Side-chain swaps in an antibody Fv modelled against an IS605 OrfB transposase

A lone tryptophan, the only one in the target sequence, sits on a helix in the mostly helical site examined here. The target is an IS605 OrfB family transposase from Clostridia, possibly just one domain of it, and the binder is an antibody Fv. All structures are predicted, and every binding outcome is computed from them rather than measured.

Target: MQTVTLRVKLLKPNKGKLEKMSRMLESYRQACAWFLEQAEILNTTSRTRLNRETYQRARDLFDLNRGTLQCAMLKVLSAKRSSLSQSAGAKRPAHLSLRKQFR

Starting Fv: VH: QVQLKESGPGLVAPSQSLSITCTVSGFLLSRYIMNWVRQPPGKGLEWLGMILPNGRTKYNSALKSRLSISKDNSKSQVFLKMNSLHTDDTARYYCARDLTASLDYWGQGTTLTVSS VL: DIQMTQSPASLSASVGETVTITCRASGNIRSAVAWYQQKQGKSPQLLVYYADKLADGVPSRFSGSGSGTQYSLKINSLQPEDFGSYYCQHSYKVPYTFGGGTKLEIK

Predicted complex (target, then binder):
């Protein structure tokens, strides 16, 4: 029991890695919120259209690589599609629920 | 309510350094991009650079070697530093909040005069 | 870097007239353009973002338009409070350059 506890403590990432991971996760969350706002402005669920209209700006704003930005777009569009399907029978607008999810 | 206020030294000699502080309220620096813009007397606006929510910076390429932008999220402060000042750096310096890649709130600006 | 060529540099007009200010980008900026108003001695204020979206509280007599490399700000039925300087800015890719400005003066 104590030996297992000591090994868990020794396996923790160093402070520098934890800080970098935290900054990347925050940047990813903010990119998702921003892509949601862009998708609402463009009124689209099309990945092709969202990417064409916003990708270059996202590269400047979030300092994330291409793969990570594409993942953010897909996550947002998937959530937007699901929320629209659910709101067909729901009491509140889909965009308010999505803003909470990505805020 | 959103407020931004710049403060700086006013008058500086050539070759010295500038340090300007932008103090904000009504929003979190950890969630917004902050920009610096300057305006020489009687002239137009010049974008200087920005600091992302995660602390990364982007600069005007013409000034990159002399500029440094930093922030302290807990104090709600953004800092602009510029080295090796010239008389051409005389301008009003603004901080501005970035919303959807546009500058929706601006400070009042602070005037820097670089004079021998 | 993308250059923004704003025209005209100055413009005289009377209250009630309609004016148009233009910006040409040196490359496609995909509607990532904002327009600002700056009154004498004051800070700039956002009028239009994403080419044609009005910022909160901006009167409907202001409108933005354009695509690709050509963008315009139109002011219908000028009011006394509309005189001042106007700037376009792109936000397509760093650096986010401004146009040279247009001074709108009362005739």
């Amino acid at each position: 029991m104590q030996t297992v506890t000591l090994r868990v403590k020794l396996l923790k990432p160093n402070k520098g890695k934890l800080e970098k991971m935290s900054r990347m996760l925050e940047s990813y969350r903010q990119a998702c919120a921003w892509f949601l706002e862009q998708a609402e402005i463009l009124n689209t669920t099309s990945r092709t259209r969202l990417n064409r209209e916003t990708y270059q700006r996202a590269r400047d704003l979030f300092d994330l690589n291409r793969g990570t930005l594409q993942c953010a777009m897909l996550k947002v569009l998937s959530a937007k599609r699901s929320s629209l399907s659910q709101s067909a029978g729901a009491k509140r607008p889909a965009h308010l629920s999505l803003r909470k999810q990505f805020r | 309510q959103v407020q931004l206020k710049e403060s700086g030294p006013g008058l500086v000699a050539p070759s010295q350094s500038l340090s300007i502080t932008c103090t904000v309220s009504g929003f979190l620096l950890s969630r917004y991009i902050m920009n610096w813009v300057r305006q020489p007397p009687g002239k137009g606006l010049e974008w200087l650079g920005m600091i992302l929510p995660n602390g990364r910076t982007k600069y005007n390429s013409a000034l990159k070697s002399r500029l440094s932008i930093s922030k302290d999220n807990s104090k709600s402060q953004v800092f602009l530093k510029m080295n090796s000042l010239h008389t051409d750096d005389t301008a009003r310096y603004y901080c501005a909040r970035d919303l959807t890649a546009s500058l929706d709130y601006w400070g009042q600006g602070t005037t820097l005069t670089v004079s021998s | 870097d993308i250059q923004m060529t704003q025209s005209p540099a100055s413009l005289s007009a009377s209250v009630g007239e309609t004016v148009t200010i233009t910006c040409r980008a040196s490359g496609n900026i995909r509607s990532a353009v904002a327009w600002y108003q700056q009154k004498q001695g004051k800070s700039p204020q956002l009028l239009v973002y994403y080419a044609d979206k009005l910022a909160d509280g901006v009167p409907s007599r202001f409108s933005g338009s354009g695509s690709g490399t050509q963008y315009s700000l139109k002011i219908n039925s000028l009011q006394p409070e509309d005189f001042g300087s106007y700037y376009c800015q792109h936000s397509y890719k760093v650096p986010y350059t401004f146009g040279g400005g247009t001074k709108l003066e009362i005739k």

Binder residues are marked HC (heavy chain) or LC (light chain) and numbered sequentially along each chain; unmarked residues belong to the target. Each trial modifies the parent sequence, meaning the best design so far.

Trial 1 combines HC R31K with LC S91F, K93F and Y96W. HC Arg31 lies near the like-charged Arg29, LC Lys93 rests against Gln56, LC Ser91 grazes Arg57, and LC Tyr96 grazes Asp60 and Leu61. The variant is predicted to bind less tightly than the parent sequence. It has no reliable placement on the target. The bulkier aromatics may crowd CDR-L3, but no single swap can be blamed.

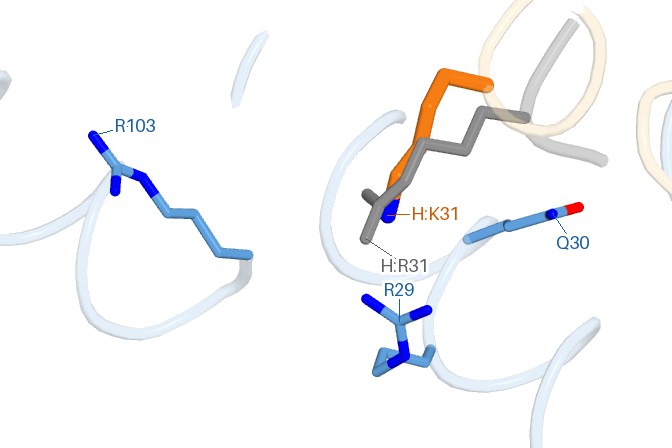
HC R31K near Arg29, Gln30 and Arg103, with the old side chain gray, the new one orange and target residues blue. Each close-up shows one of several predicted models, with close polar atoms joined by dashes; some don't hold up in repeat predictions, and the text doesn't count them.

Trial 2 makes HC R56K in CDR-H2, where the arginine lies against Asp63 and forms a salt bridge with it. Relative to the parent sequence, the swap seems to strongly favor complex formation in the model, and it is carried forward. The lysine keeps both interactions, while HC Lys58 gains a salt bridge to Asp60 and HC Ala101 meets Leu61. The slimmer cation may let neighboring residues settle closer to the target.

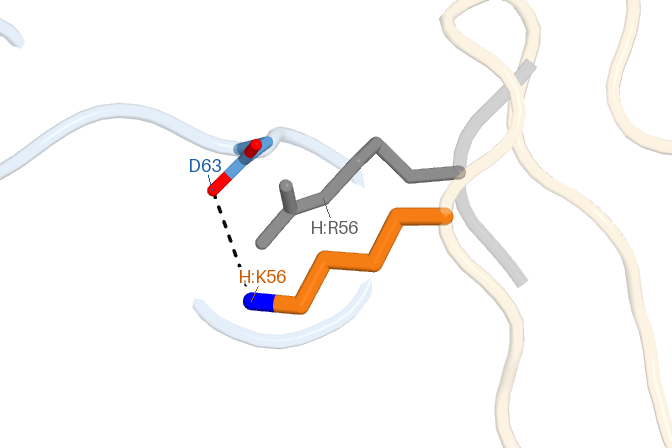
HC R56K beside Asp63.

Trial 3 makes LC K93S, shortening the CDR-L3 side chain that rests against Gln56. Predicted binding is sharply down, and the Fv cannot be placed with confidence. Serine lacks both the reach and the charge of lysine, and either loss could matter.

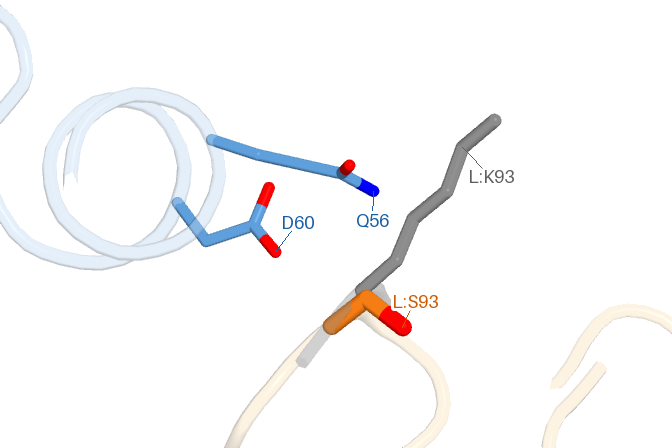
LC K93S with Gln56 and Asp60.

Trial 4 makes HC T100S in CDR-H3, where threonine contacts Trp34. The resulting complex is predicted to be weaker than that of the parent sequence. Serine hydrogen-bonds to Glu37 and LC Tyr50 gains contact with Arg57, but position 100 no longer lies against Trp34. Nonpolar contact with the indole ring is probably worth more here than the new polar bond.

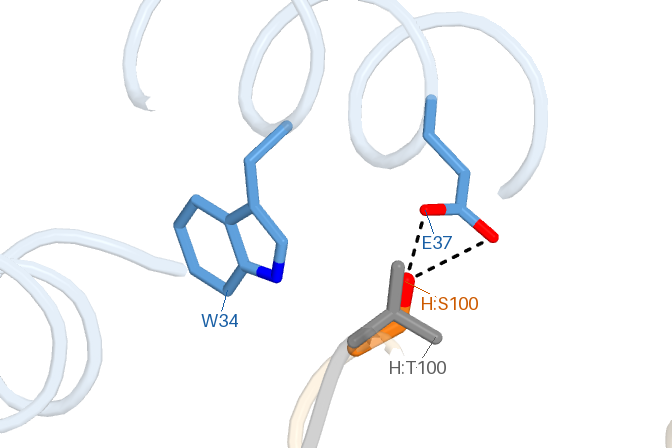
HC T100S with Trp34 and Glu37.

Trial 5 combines HC S30E, R31Y, N54D and T100S. In the current parent sequence, HC Ser30 has no consistent partner, and HC Arg31 forms a salt bridge with Glu26 and a backbone hydrogen bond with Gln30. HC Asn54 hydrogen-bonds to Asp63, and HC Thr100 contacts Trp34. The set seems to strongly disfavor complex formation, and no dependable binding mode is predicted. Removing a cation and adding acids near Glu26 and Asp63 may cause repulsion, and T100S is already unfavorable alone.

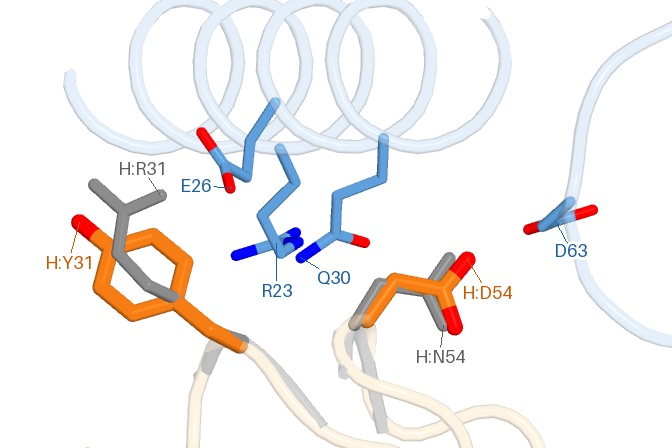
HC R31Y and N54D, laid onto the parent pose, with Arg23, Glu26, Gln30 and Asp63.

Trial 6 makes HC K58R in CDR-H2, where lysine lies against Asp60 and pairs with its charge. Predicted binding is up, and the swap joins the parent sequence. Arginine stays against Asp60 and hydrogen-bonds to the backbone of Arg59 and Asp60. Its guanidinium group, a versatile donor, probably suits the carbonyls at this helix end. The gain comes despite the loss of the salt bridge from HC Lys56 to Asp63 and of hydrogen bonds from LC Tyr50 to Trp34 and Gln38.

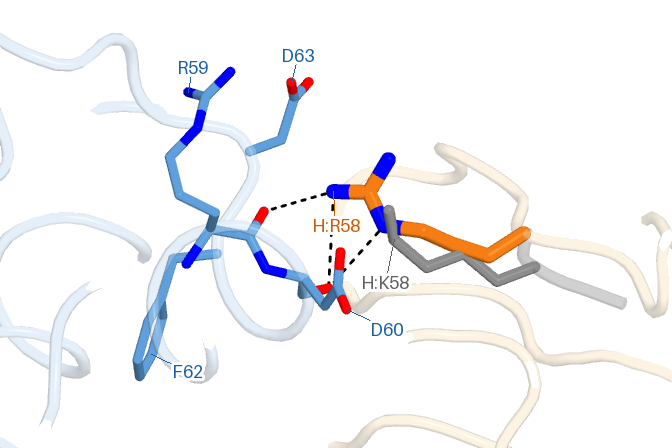
HC K58R with Arg59, Asp60, Phe62 and Asp63.

Trial 7 combines HC N54F with LC Y92F, K93N and Y96G. HC Asn54 touches Arg23 and hydrogen-bonds to Asp63. LC Tyr92 lies against Gln56 and Arg57, LC Lys93 meets Gln56, and LC Tyr96 brushes Asp60 and Leu61. The variant is predicted to bind far less tightly than the parent sequence. The Fv shifts, with HC Phe54 against Gln30 and Phe62 and a new salt bridge from HC Asp98 to Arg57. LC Phe92 keeps only Gln56, LC Asn93 makes glancing contact, and LC Gly96 has no steady partner. HC Leu52 and HC Lys56 both leave Asp63, so a looser hold by both loops is a plausible cause.

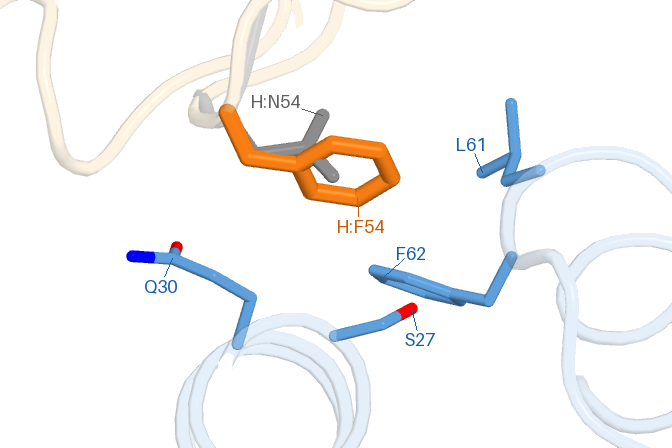
HC N54F, with the old binder laid onto the new pose, near Ser27, Gln30, Leu61 and Phe62.

Trial 8 combines HC L52V and K56T with LC Y92P and V94I. HC Leu52 spans Leu61, Phe62 and Asp63, and HC Lys56 touches Asp63. LC Tyr92 meets Gln56 and Arg57, while LC Val94 sits against Asp60 and makes a backbone hydrogen bond to it. These swaps seem to strongly disfavor the modelled complex, leaving its arrangement uncertain. Shorter CDR-H2 side chains may fall short of the target, and proline may distort CDR-L3, but the effects cannot be separated.

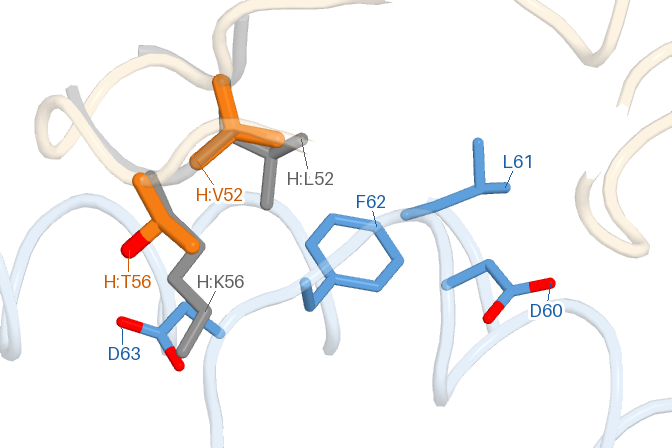
HC L52V and K56T, laid onto the parent pose, with Asp60, Leu61, Phe62 and Asp63.

Trial 9 makes LC Y50A in CDR-L2, where tyrosine leans on Ile41. Predicted binding is down. Alanine still touches Ile41, and HC Lys56 regains its salt bridge to Asp63. A methyl group presumably covers less of this hydrophobic patch than an aromatic ring does.

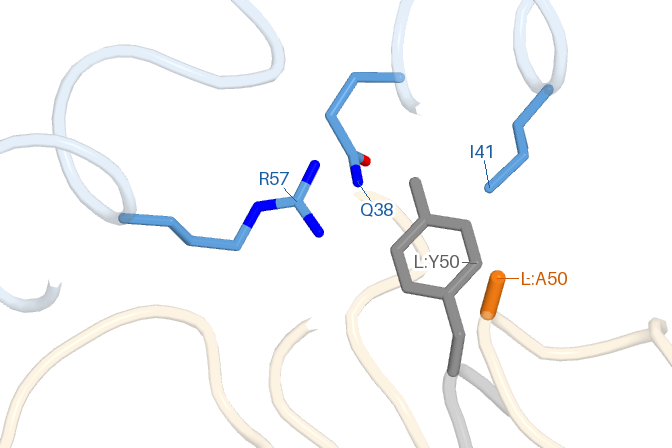
LC Y50A with Gln38, Ile41 and Arg57.

Trial 10 applies LC K93S to the updated parent sequence, in which the lysine still contacts Gln56. The variant is predicted to bind much less tightly and again has no reliable placement. The repeat suggests that this lysine matters whichever cation occupies HC position 58.

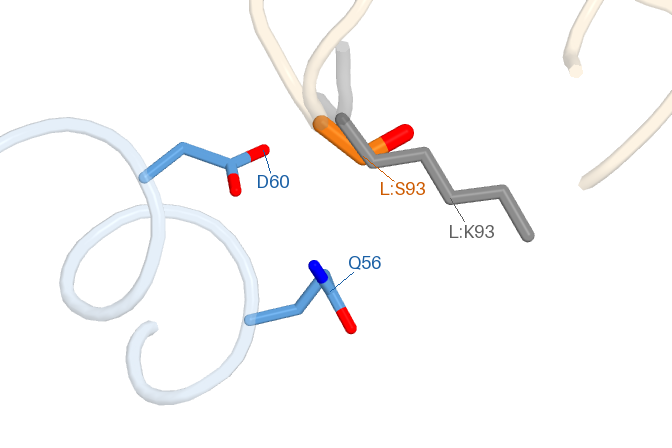
LC K93S, laid onto the parent pose, with Gln56 and Asp60.

Trial 11 combines HC L52F with LC K53N, Y92S and Y96L. HC Leu52 covers Leu61 through Asp63, LC Lys53 touches Ile41, LC Tyr92 meets Gln56 and Arg57, and LC Tyr96 skims Asp60 and Leu61. Relative to the parent sequence, the combination seems to disfavor complex formation in the model. The Fv adopts a different orientation, with HC Phe52 against Arg57, Asp60 and Leu61. The new LC side chains only graze the target, so the loss may reflect thinner light-chain contact, a displaced CDR-H2, or both.

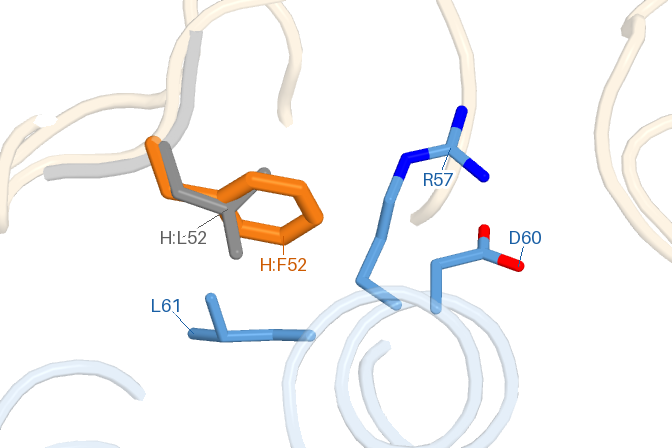
HC L52F, with the old binder laid onto the new pose, near Arg57, Asp60 and Leu61.

Trial 12 makes LC Y50P, replacing the ring that lies against Ile41. Predicted binding is steeply down. Proline makes no lasting contact and the Fv shifts, separating HC Leu52 from Phe62, HC Asn54 from Arg23 and HC Arg58 from the Arg59 backbone. Proline fares worse than alanine, perhaps because it constrains the loop as well as removing the aromatic surface.

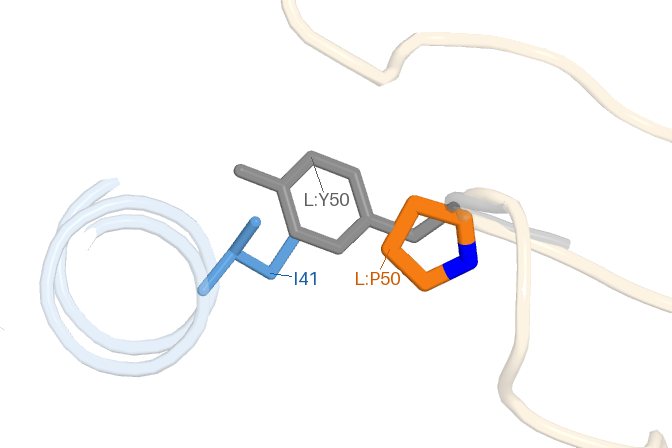
LC Y50P, with the old binder laid onto the new pose, near Ile41.

Trial 13 makes LC V94F, at the residue that sits against Asp60 and hydrogen-bonds to it through the backbone. The complex is predicted to be far weaker than that of the parent sequence. Phenylalanine keeps both interactions, and HC Pro53 and HC Thr100 gain contact with Gln30 and Glu37, respectively. However, HC Leu52 loses Phe62 and Asp63, and HC Arg58 loses its bond to the Arg59 backbone. The larger ring may push CDR-H2 out of position.

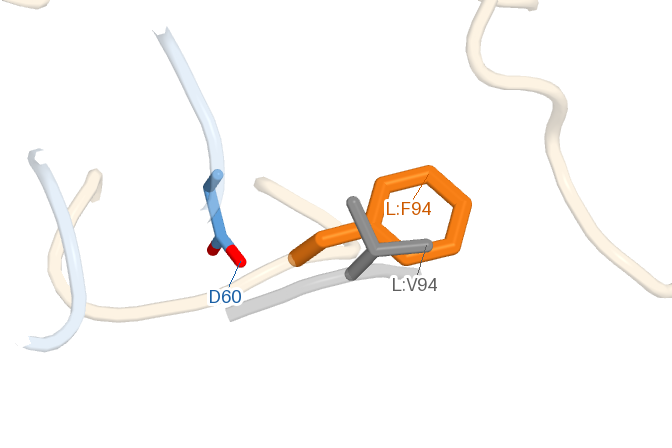
LC V94F beside Asp60.

Trial 14 combines HC L52Y, R58Y and A101I with LC A32D. HC Leu52 covers Leu61 through Asp63, HC Arg58 bonds to the backbone of Arg59 and Asp60, HC Ala101 touches Leu61, and LC Ala32 brushes Arg57. The set seems to strongly disfavor complex formation, and the prediction settles on no clear binding mode. Crowding around Leu61 and removal of the guanidinium donor are both possible causes.

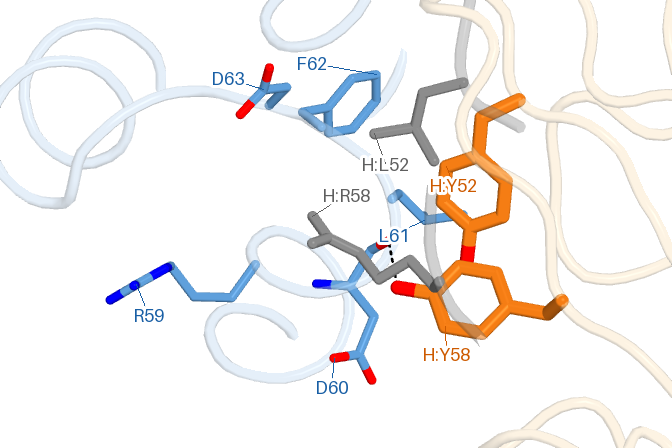
HC L52Y and R58Y with Arg59, Asp60, Leu61, Phe62 and Asp63.

Trial 15 makes HC N54R, where asparagine touches Arg23 and hydrogen-bonds to Asp63. Predicted binding is essentially flat, and the parent sequence stays as it is. Arginine lies along Arg23 and Met24 and bonds to the Asp63 backbone, apparently trading one set of contacts for another of similar value.

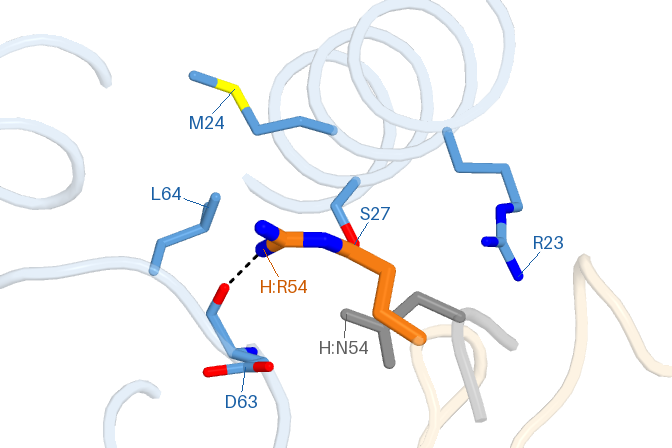
HC N54R with Arg23, Met24, Ser27, Asp63 and Leu64.

Trial 16 combines HC N54D, D98F and T100F with LC S91N. HC Asn54 contacts Arg23 and Asp63, and HC Asp98 has no steady partner. HC Thr100 now only skims Trp34, Glu37 and Gln38, and LC Ser91 grazes Arg57. The variant is predicted to bind more tightly than the parent sequence, and all four swaps are kept. HC Phe98 meets Leu61, while HC Phe100 lies against Trp34 and Glu37 and makes a backbone hydrogen bond to Trp34. HC Asp54 keeps Arg23 but sits near the like-charged Asp63, and LC Asn91 still only grazes Arg57. Elsewhere, HC Ser30 and HC Pro53 engage Gln30 as HC Arg31 releases it, and LC Tyr50 gains Leu42 while LC Lys53 loses Ile41. Added hydrophobic contact from CDR-H3 is a likely explanation, although no swap is isolated.

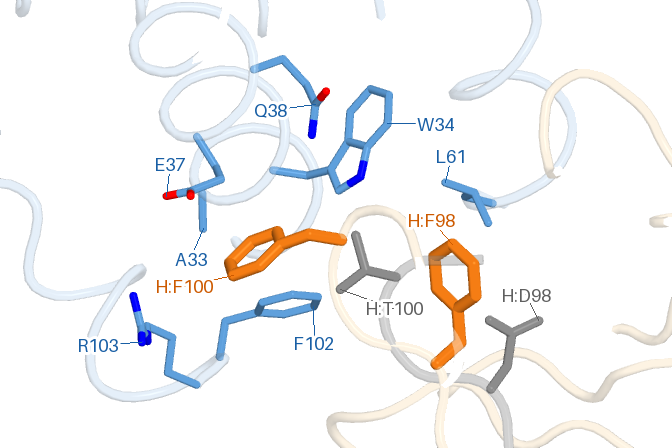
HC T100F and D98F among target residues including Trp34, Glu37, Gln38 and Leu61.

The best design overall carries HC N54D, R56K, K58R, D98F and T100F with LC S91N. Its predicted binding is far better than that of the starting Fv, although its interface is modelled with only moderate confidence.

Final Fv: VH: QVQLKESGPGLVAPSQSLSITCTVSGFLLSRYIMNWVRQPPGKGLEWLGMILPDGKTRYNSALKSRLSISKDNSKSQVFLKMNSLHTDDTARYYCARFLFASLDYWGQGTTLTVSS VL: DIQMTQSPASLSASVGETVTITCRASGNIRSAVAWYQQKQGKSPQLLVYYADKLADGVPSRFSGSGSGTQYSLKINSLQPEDFGSYYCQHNYKVPYTFGGGTKLEIK

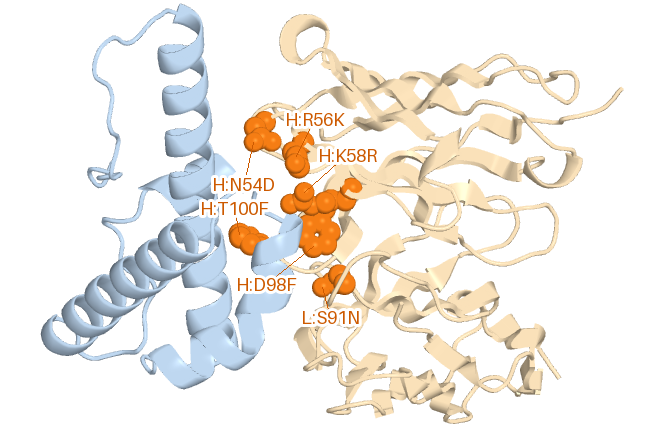
The final complex, with the target pale blue, the binder pale orange and side chains that differ from the start as orange spheres.

The predictions favor a binder that grips the stretch from Arg59 to Asp63 and covers the hydrophobic residues nearby. Single swaps support lysine at HC 56 beside Asp63, arginine at HC 58 for backbone hydrogen bonds, a compact valine at LC 94 against Asp60, lysine at LC 93 against Gln56, and tyrosine at LC 50 over Ile41. Combined swaps give less direct support for leucine at HC 52 across Leu61 and Phe62, tyrosine at LC 92 against Gln56, and phenylalanines at HC 98 and HC 100 against Leu61 and Trp34. HC 54 appears to accept varied polar side chains. The models argue against shrinking LC 50, LC 93 or HC 100, placing proline at LC 50, or adding a bulky ring at LC 94. In these predictions, a new hydrogen bond or salt bridge seldom makes up for lost packing.